Mutating a nanobody against Escherichia coli YciF

The starting design was a 124-residue nanobody with no reliably predicted position on its target, the Escherichia coli protein YciF. All structures and binding changes here came from a computed assessment of each variant's interface, not from measurement.

Target sequence: MNMKTIEDVFIHLLSDTYSAEKQLTRALAKLARATSNEKLSQAFHAHLEETHGQIERIDQVVESESNLKIKRMKCVAMEGLIEEANEVIESTEKNEVRDAALIAAAQKVEHYEIASYGTLATLAEQLGYRKAAKLLKETLEEEKATDIKLTDLAINNVNKKAENKA

Starting nanobody: QVQLQESGGGLVQPGGSLRLSCAASGFTSKYGVMSWVRQAPGEGREWVSDIFISHDFTFYADSVKGRFTIARDNVKNTLYLLMDSLKSDDTAVYYCARGKWSSFFPLEEDADHWGQGTQVTVSS

A model of the two together, with the target as the first chain:
Amino acid sequence: MNMKTIEDVFIHLLSDTYSAEKQLTRALAKLARATSNEKLSQAFHAHLEETHGQIERIDQVVESESNLKIKRMKCVAMEGLIEEANEVIESTEKNEVRDAALIAAAQKVEHYEIASYGTLATLAEQLGYRKAAKLLKETLEEEKATDIKLTDLAINNVNKKAENKA
Amino acid sequence: QVQLQESGGGLVQPGGSLRLSCAASGFTSKYGVMSWVRQAPGEGREWVSDIFISHDFTFYADSVKGRFTIARDNVKNTLYLLMDSLKSDDTAVYYCARGKWSSFFPLEEDADHWGQGTQVTVSS
Repeated sequence: MNMKTIEDVFIHLLSDTYSAEKQLTRALAKLARATSNEKLSQAFHAHLEETHGQIERIDQVVESESNLKIKRMKCVAMEGLIEEANEVIESTEKNEVRDAALIAAAQKVEHYEIASYGTLATLAEQLGYRKAAKLLKETLEEEKATDIKLTDLAINNVNKKAENKA
Repeated sequence: QVQLQESGGGLVQPGGSLRLSCAASGFTSKYGVMSWVRQAPGEGREWVSDIFISHDFTFYADSVKGRFTIARDNVKNTLYLLMDSLKSDDTAVYYCARGKWSSFFPLEEDADHWGQGTQVTVSS
């Protein structure tokens, strides 16, 4: 079905984002195992836990409005982002250089999610879905916080150690 | 209403062992992180260990690796910290804490709930 209304766009993006989150839960354990820095490993495990909670929150969004449902689809963008992260693993040794590259891959994922949830929150507001908008904004703030923490980890712990590798 | 209550603290000699417990109730989500955090006199809080509710992954501060074990009993909804080979540097108030699912340290920045703490004193 073609997207003809703002509600159609919202349902499509919500469904796409749901797929993205499910894909990410399957990928994060591998990413955590591939890292050499323990704080980065903990960050990936923490994000896995957070992603499960964010999937629960999408279910709450769907329950908050009777005409919302998740359509079956596969998020192509997240599939590509995960493949790029796998390519980092395949092309590096388990060391600080890999860790720096994995942070970069993870931040791309976070920025994709920031864009997705930012749009979802805005569309929910425009559609008058007040509870859905609040829930989506909670996830948006979590993704922004994760991005900031990944930047801090890169600057203060991981990239500094990779820079010093000789 | 989420509630966290620690117990099991006390006075112990160097080299001794102690088991801390944290009774937890009122969780609404099946996901999140539980932590032990300690605070020595006159110092800031120091993260000790994490356990993720959804899986068995655990993490430890370097200062306690190999000596402390975090565990969770899902049936009793209780968090444990088994402390072996205790040192005077381990003297602190030990807090049980829960965050949603963020553990970009320190946990106190992300924690929703804290217990009241239990005193552990290691002295000869």

Numbering is sequential along each chain, with no antibody scheme, and all mutations are in the nanobody.

The first mutant combined Ser54→Lys and His55→Tyr in CDR2 with Phe104→Glu in CDR3, none of which had assignable contacts. It left the predicted hold on YciF looser than at the start. The placement stayed uncertain, so no contact explained the loss.

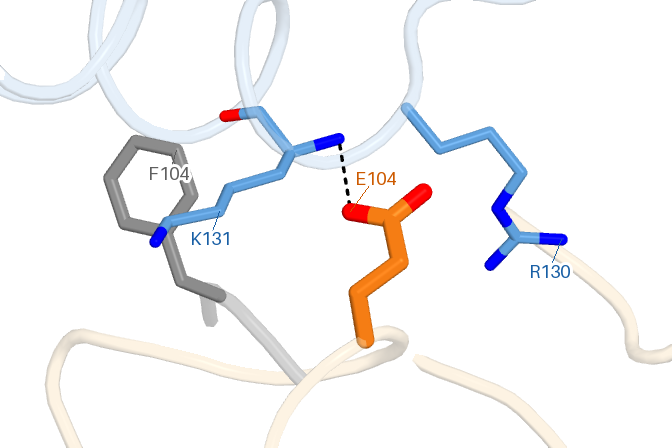
Phe104→Glu near target Arg130 and Lys131, with the old binder overlaid on the new pose, the old side chain gray, the new one orange and target residues blue. Only one of the repeated predictions is pictured each time, with dashes for its possible hydrogen bonds; the discussion ignores those that don't recur across predictions.

Next, Lys30→Arg in CDR1 was paired with His55→Tyr, again on the starting design. Predicted binding held steady, and the nanobody still found no definite site.

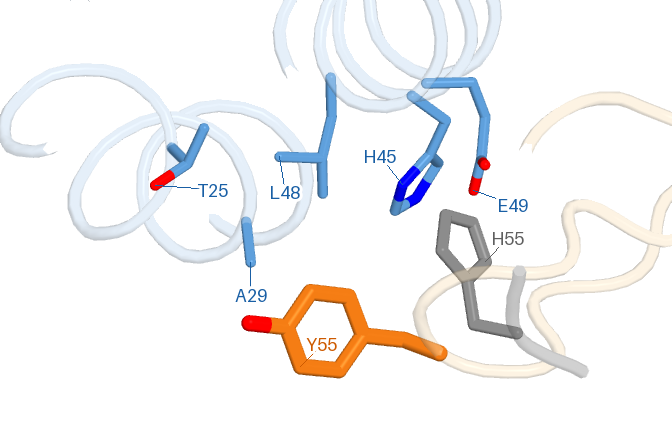
His55→Tyr near target His45, Leu48 and Glu49.

Once Lys30→Trp, Trp101→Tyr and Phe105→Val were introduced, the modelled binder was neither tighter nor weaker. It did acquire a pose: Trp30 lay against target His52 and hydrogen-bonded to Glu56, Tyr101 met target Glu50 and hydrogen-bonded to Glu142, and Val105 grazed target Gln42. The starting design was retained.

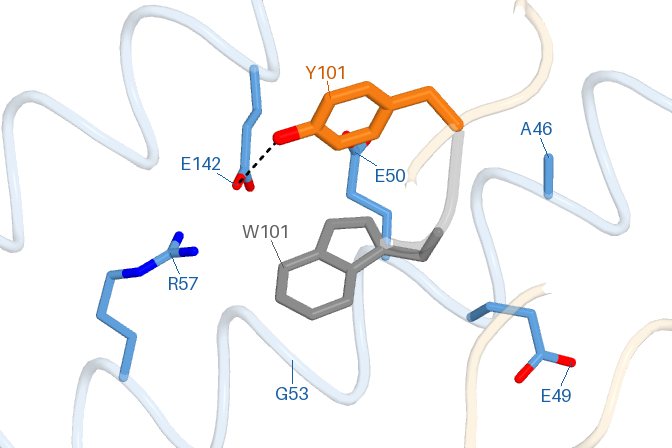
Trp101→Tyr near target Glu49, Glu50 and Glu142.

Carrying Phe52→Leu and Trp101→Tyr, the computed complex appeared about as stable as the starting one. There was no dependable pose to interpret.

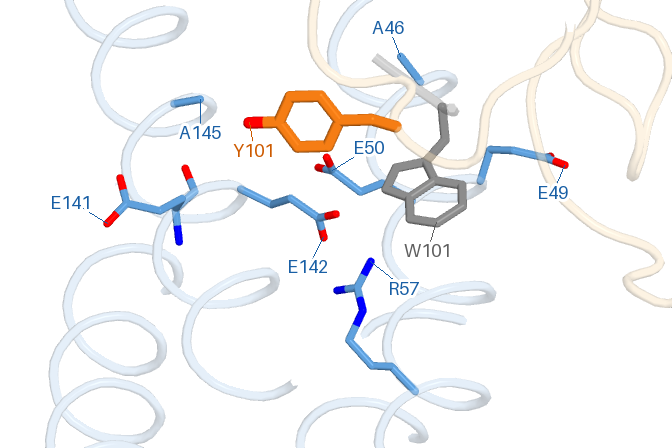
Trp101→Tyr with target Glu50, Arg57 and Glu142.

Gly32→Asn, Phe52→Lys and Trp101→Tyr changed all three loops of the starting design. They left the predicted hold looser, again without a placement that could show why.

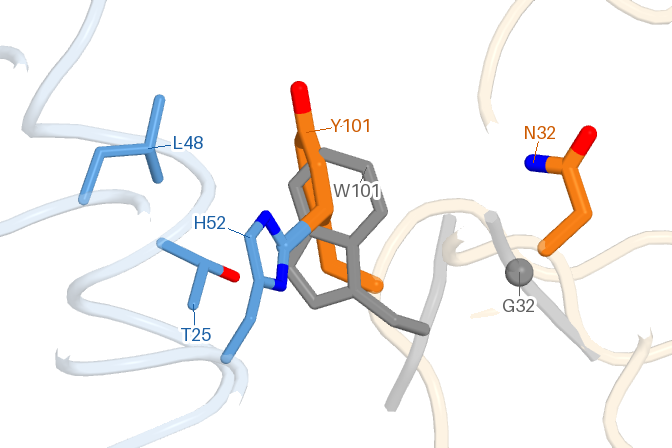
Trp101→Tyr and Gly32→Asn with target Thr25, Leu48 and His52, the old binder overlaid on the new pose.

Ile53→Phe and His55→Thr changed two CDR2 residues with no defined partners. Predicted binding improved greatly, and this became the best design so far. The nanobody settled on a helical face of YciF, with the Phe53 backbone hydrogen-bonded to target Glu49 and Thr55 both packed against and hydrogen-bonded to target His45. Threonine's hydroxyl and methyl plausibly suit that histidine, while Phe53 may have shaped the loop, but their contributions were not separated.

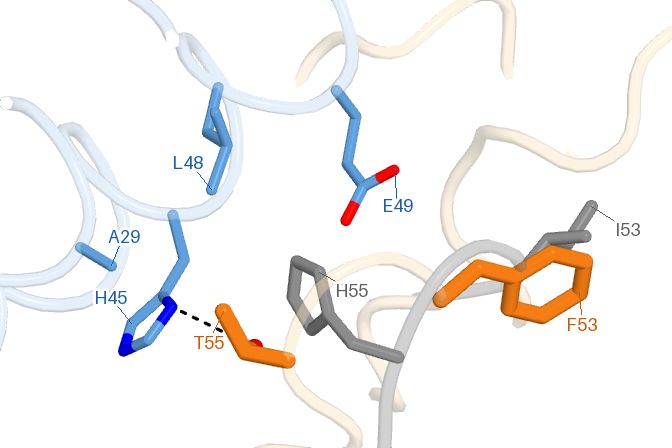
His55→Thr and Ile53→Phe near target His45, Leu48 and Glu49.

On that background came Gly32→Asn, Thr55→Ser and Phe104→Tyr. The Gly32 backbone had bonded to target Glu49, Thr55 had held target His45, and Phe104 had rested on target Ala43. The nanobody became a far weaker predicted binder and lost its defined pose. Removing threonine's methyl or glycine's flexibility could have unsettled the loops, though no single mutation could be blamed.

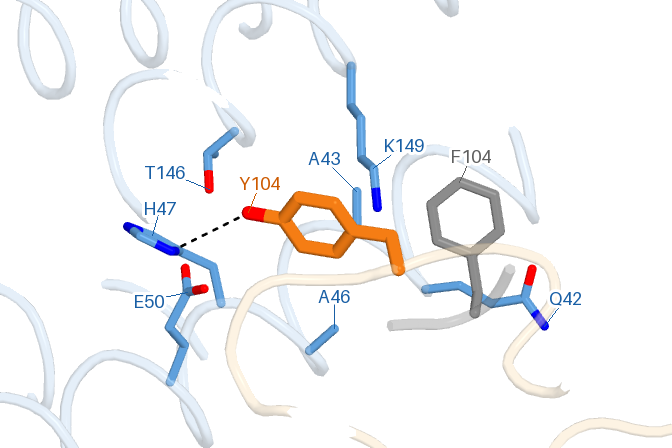
Phe104→Tyr near target Ala43, His47 and Thr146.

Ser29→Lys, Phe52→His and Phe105→Tyr replaced a hydrogen bond partner of target Glu56, a ring lying across target His45, Ala46 and Glu49, and a ring against target Lys149. The modelled complex appeared as stable as the best design so far. Lys29 formed a salt bridge with Glu56, the nanobody's His52 covered the same patch, and Tyr105 also reached target Lys39 and Leu153. Loss of the salt bridge from nanobody Asp110 to Lys149 may have offset these gains.

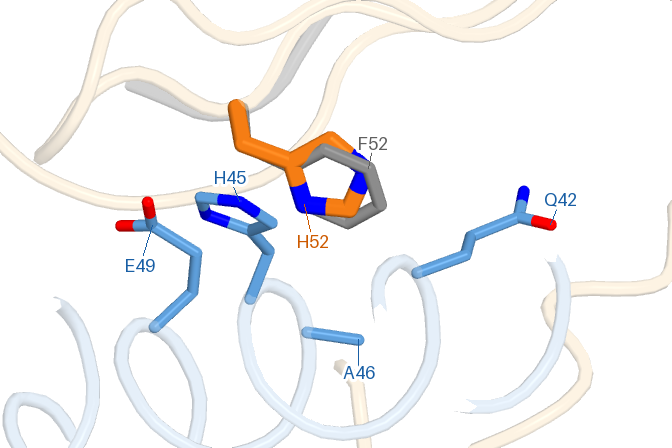
Phe52→His with target Gln42, His45, Ala46 and Glu49.

Phe52→Tyr changed that same ring, alongside Ser102→Ala and Pro106→Arg; Ser102 had only brushed target Glu50, and Pro106 had no consistent partner. Together they tightened the predicted hold, and all three were carried forward. Tyr52 kept the ring's packing and added contact with target Gln42, including a hydrogen bond. Since neither Ala102 nor Arg106 engaged YciF steadily, the new hydroxyl was the likeliest contributor, although it was not tested alone.

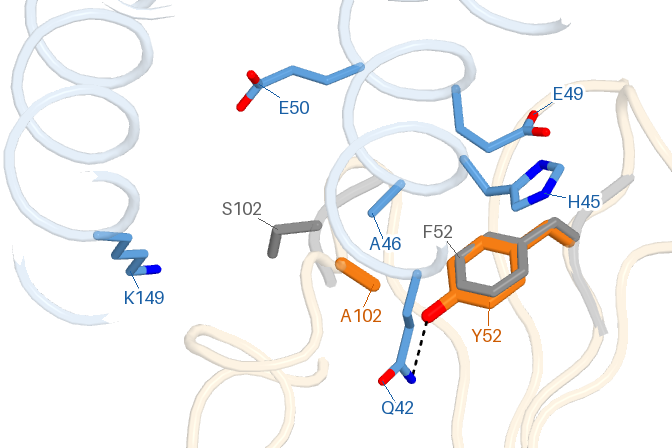
Phe52→Tyr and Ser102→Ala near target Gln42, His45, Glu49 and Glu50.

Tyr52→Asn, Phe57→Leu and Ser103→Ala followed. Both rings had lain against target Gln42 and His45, while Ser103 skimmed target Ala46 and Lys149. Predicted binding deteriorated sharply, and no reliable pose remained. Removing two aromatics from one patch probably cost too much packing.

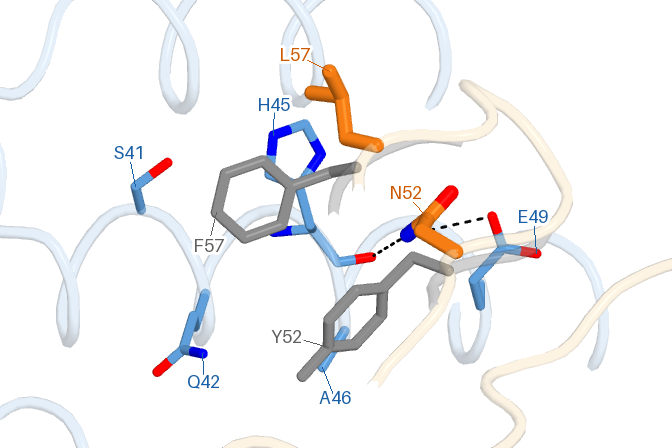
Tyr52→Asn and Phe57→Leu with target Gln42, His45 and Ala46.

Ser29→Lys returned with Asp50→Ala and Phe104→Trp. Ser29 and Asp50 had hydrogen-bonded to target Glu56 and Gln42, respectively, and Phe104 had touched target Ala43. The predicted binder was neither tighter nor weaker. Lys29 again paired with Glu56, and Trp104 spread over more surface, hydrogen-bonding to target His47 and Thr146. Ala50 lost the bond to Gln42, so gains and losses may have cancelled.

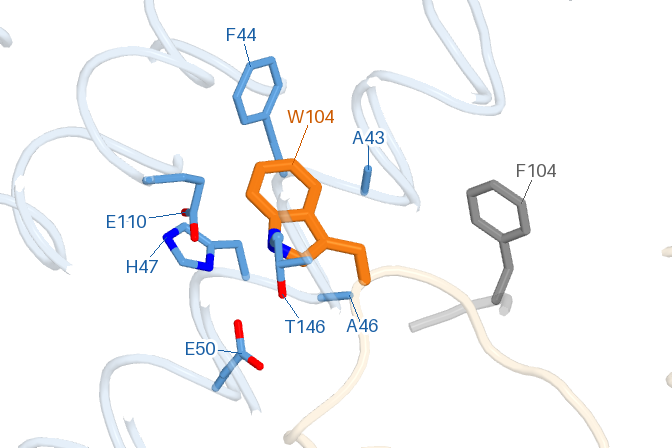
Phe104→Trp near target Ala43, His47 and Thr146, the old binder overlaid on the new pose.

Ser29→Phe, Phe53→Leu and Trp101→Tyr altered residues contacting target Glu56, Glu49 and Glu50, respectively. The computed complex appeared less stable than the best design so far, and the pose shifted. Leu53 preserved the backbone bond and Tyr101 lay against target Glu49, Glu50 and Gly53, but Phe29 found no lasting partner. Losing the polar link to Glu56, which both serine and lysine supplied, was a plausible cause.

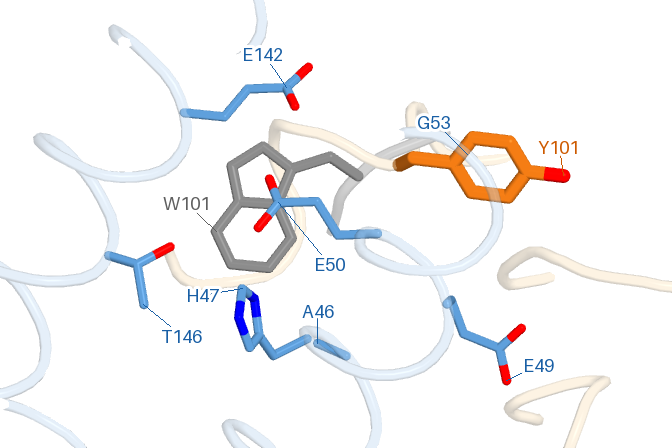
Trp101→Tyr near target Glu49, Glu50 and Gly53.

Phe104→Gly and Phe105→Pro removed two CDR3 rings, the first from target Ala43 and the second from target Lys149 and Leu153. They left the predicted hold as it was. In a shifted pose, Pro105 met Lys149, Gly104 scarcely reached it, and Arg106 gained a hydrogen bond to target Gln42. These rings were apparently dispensable.

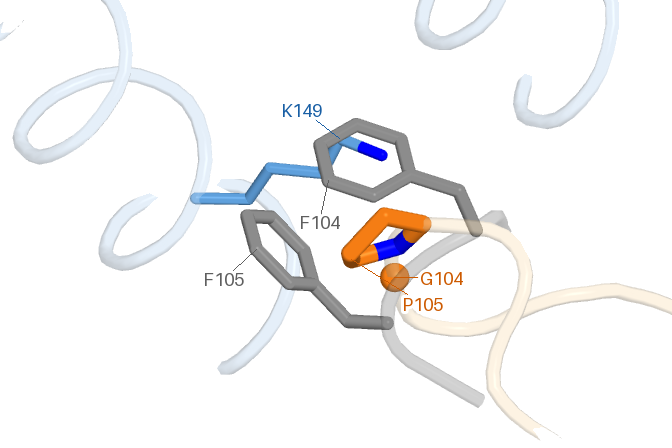
Phe104→Gly and Phe105→Pro beside target Lys149, the old binder overlaid on the new pose.

Trp101→Tyr, Phe105→Leu and Arg106→Gln also lay in CDR3, where Trp101 had touched target Glu50, Phe105 had covered target Lys149 and Leu153, and Arg106 had no regular partner. Predicted binding held steady. Tyr101 contacted target Glu50 and Gly53, Leu105 kept Lys149, and Gln106 remained unengaged, again suggesting a tolerant loop.

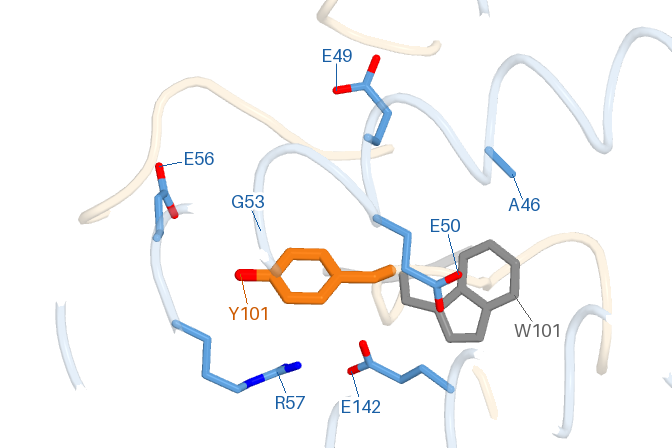
Trp101→Tyr with target Glu50, Gly53 and Arg57.

Phe57→Ala, Ser103→Ile and Asp110→Glu replaced a ring on target Gln42 and His45, a marginal contact with target Ala46 and Lys149, and a salt bridge to Lys149. The nanobody became a slightly tighter predicted binder, and these mutations were kept. Ala57 still touched His45 and nanobody Phe59 gained target Ser41, while Ile103 and Glu110 made no persistent contact. A smaller residue 57 may have let Phe59 settle, but the contacts did not clearly explain this small gain.

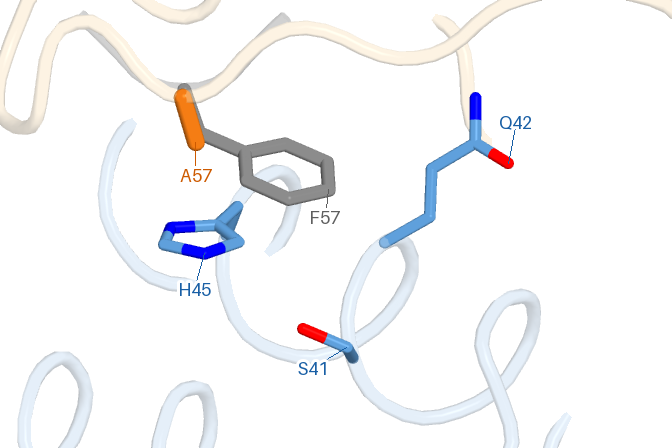
Phe57→Ala near target Ser41, Gln42 and His45.

Tyr52→Ser, Ser54→Lys and Ala102→Arg came next. Tyr52 had spanned the target helix from Gln42 to Glu49, Ser54 had touched target Leu48 and bonded to Glu49 through backbone and side chain, and Ala102 had grazed target Ala46 and Glu50. The modelled complex appeared far less stable, with no trustworthy pose. Losing both the ring and the serine's close polar fit probably dismantled the centre of the interface.

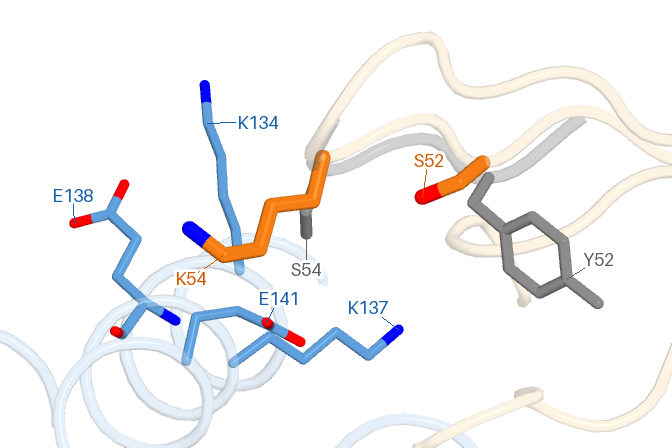
Ser54→Lys and Tyr52→Ser near target Lys134, Lys137, Glu138 and Glu141, the old binder overlaid on the new pose.

Gly32→Tyr and Phe53→Tyr changed two residues whose backbones bonded to target Glu49. The predicted hold was essentially unchanged. Tyr53 kept its bond, whereas Tyr32 only brushed Glu49. New contacts, including a salt bridge from nanobody Lys100 to target Glu142, may have compensated, so glycine did not seem essential here.

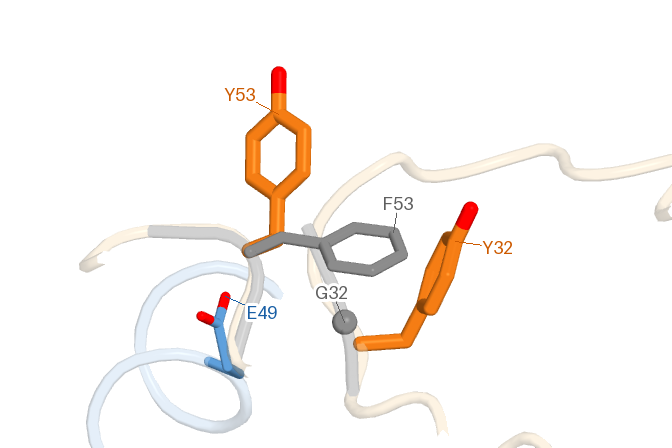
Phe53→Tyr and Gly32→Tyr beside target Glu49.

Gly32→His, Tyr52→Val and Ala57→Gln altered a backbone partner of target Glu49, the ring along the helix, and a small contact with target His45. Predicted binding deteriorated severely, and the placement became uncertain. As with asparagine and serine at position 52, the missing ring was the likeliest cause, though other mutations accompanied it each time.

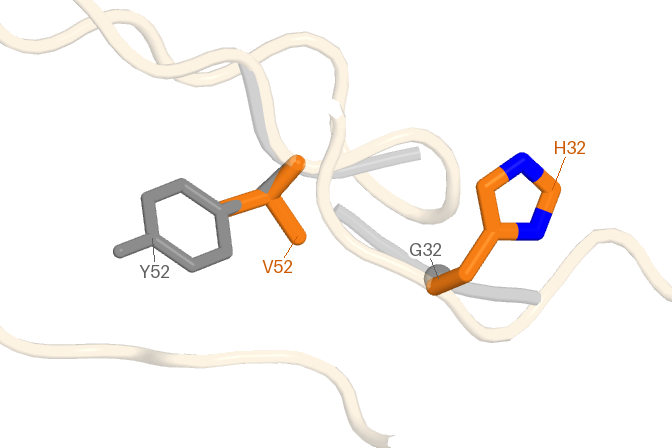
Tyr52→Val and Gly32→His, the old binder overlaid on the new pose, with no target residue near enough to draw.

Ser54→Phe and Phe59→Lys replaced the serine at target Leu48 and Glu49 and a ring covering target Glu38, Ser41, Gln42 and His45. The nanobody became a far weaker predicted binder and adopted a different pose, with Phe54 against target Lys149, Asp152 and Leu153, and Lys59 just reaching target Ile155 and Asn156. The original site probably could not withstand losing both the hydroxyl and the aromatic packing.

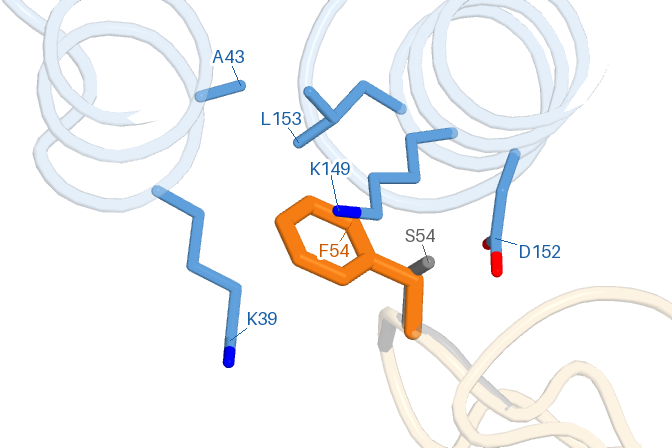
Ser54→Phe near target Lys149, Asp152 and Leu153.

The best design overall carried Phe52→Tyr, Ile53→Phe, His55→Thr, Phe57→Ala, Ser102→Ala, Ser103→Ile, Pro106→Arg and Asp110→Glu. It was predicted to bind far better than the start, with moderate confidence in its interface.

Final nanobody: QVQLQESGGGLVQPGGSLRLSCAASGFTSKYGVMSWVRQAPGEGREWVSDIYFSTDATFYADSVKGRFTIARDNVKNTLYLLMDSLKSDDTAVYYCARGKWAIFFRLEEEADHWGQGTQVTVSS

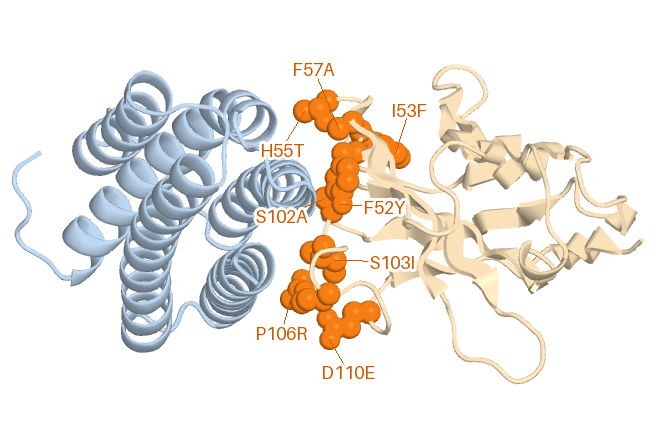
The final complex, with YciF pale blue, the nanobody pale orange and side chains that differ from the start as orange spheres.

The predictions favored a binder that lays CDR2 along the YciF helical surface bearing Gln42, His45 and Glu49. On the nanobody, that meant a ring at 52, preferably tyrosine to bond with Gln42, small hydroxyl residues at 54 and 55 for Glu49 and His45, and phenylalanine at 59 for packing. Position 53 bonded through its backbone and accepted phenylalanine or tyrosine, while alanine sufficed at 57. At the edges, serine or lysine at 29 suited target Glu56, and framework Lys65 paired with target Glu38.

CDR3 tolerated considerable change, and extra contacts there brought no clear predicted benefit. Although every mutant combined several mutations, the predictions argued against removing the ring at 52, placing bulky residues at 54, or giving up the aromatic at 59 or the polar contact at 29.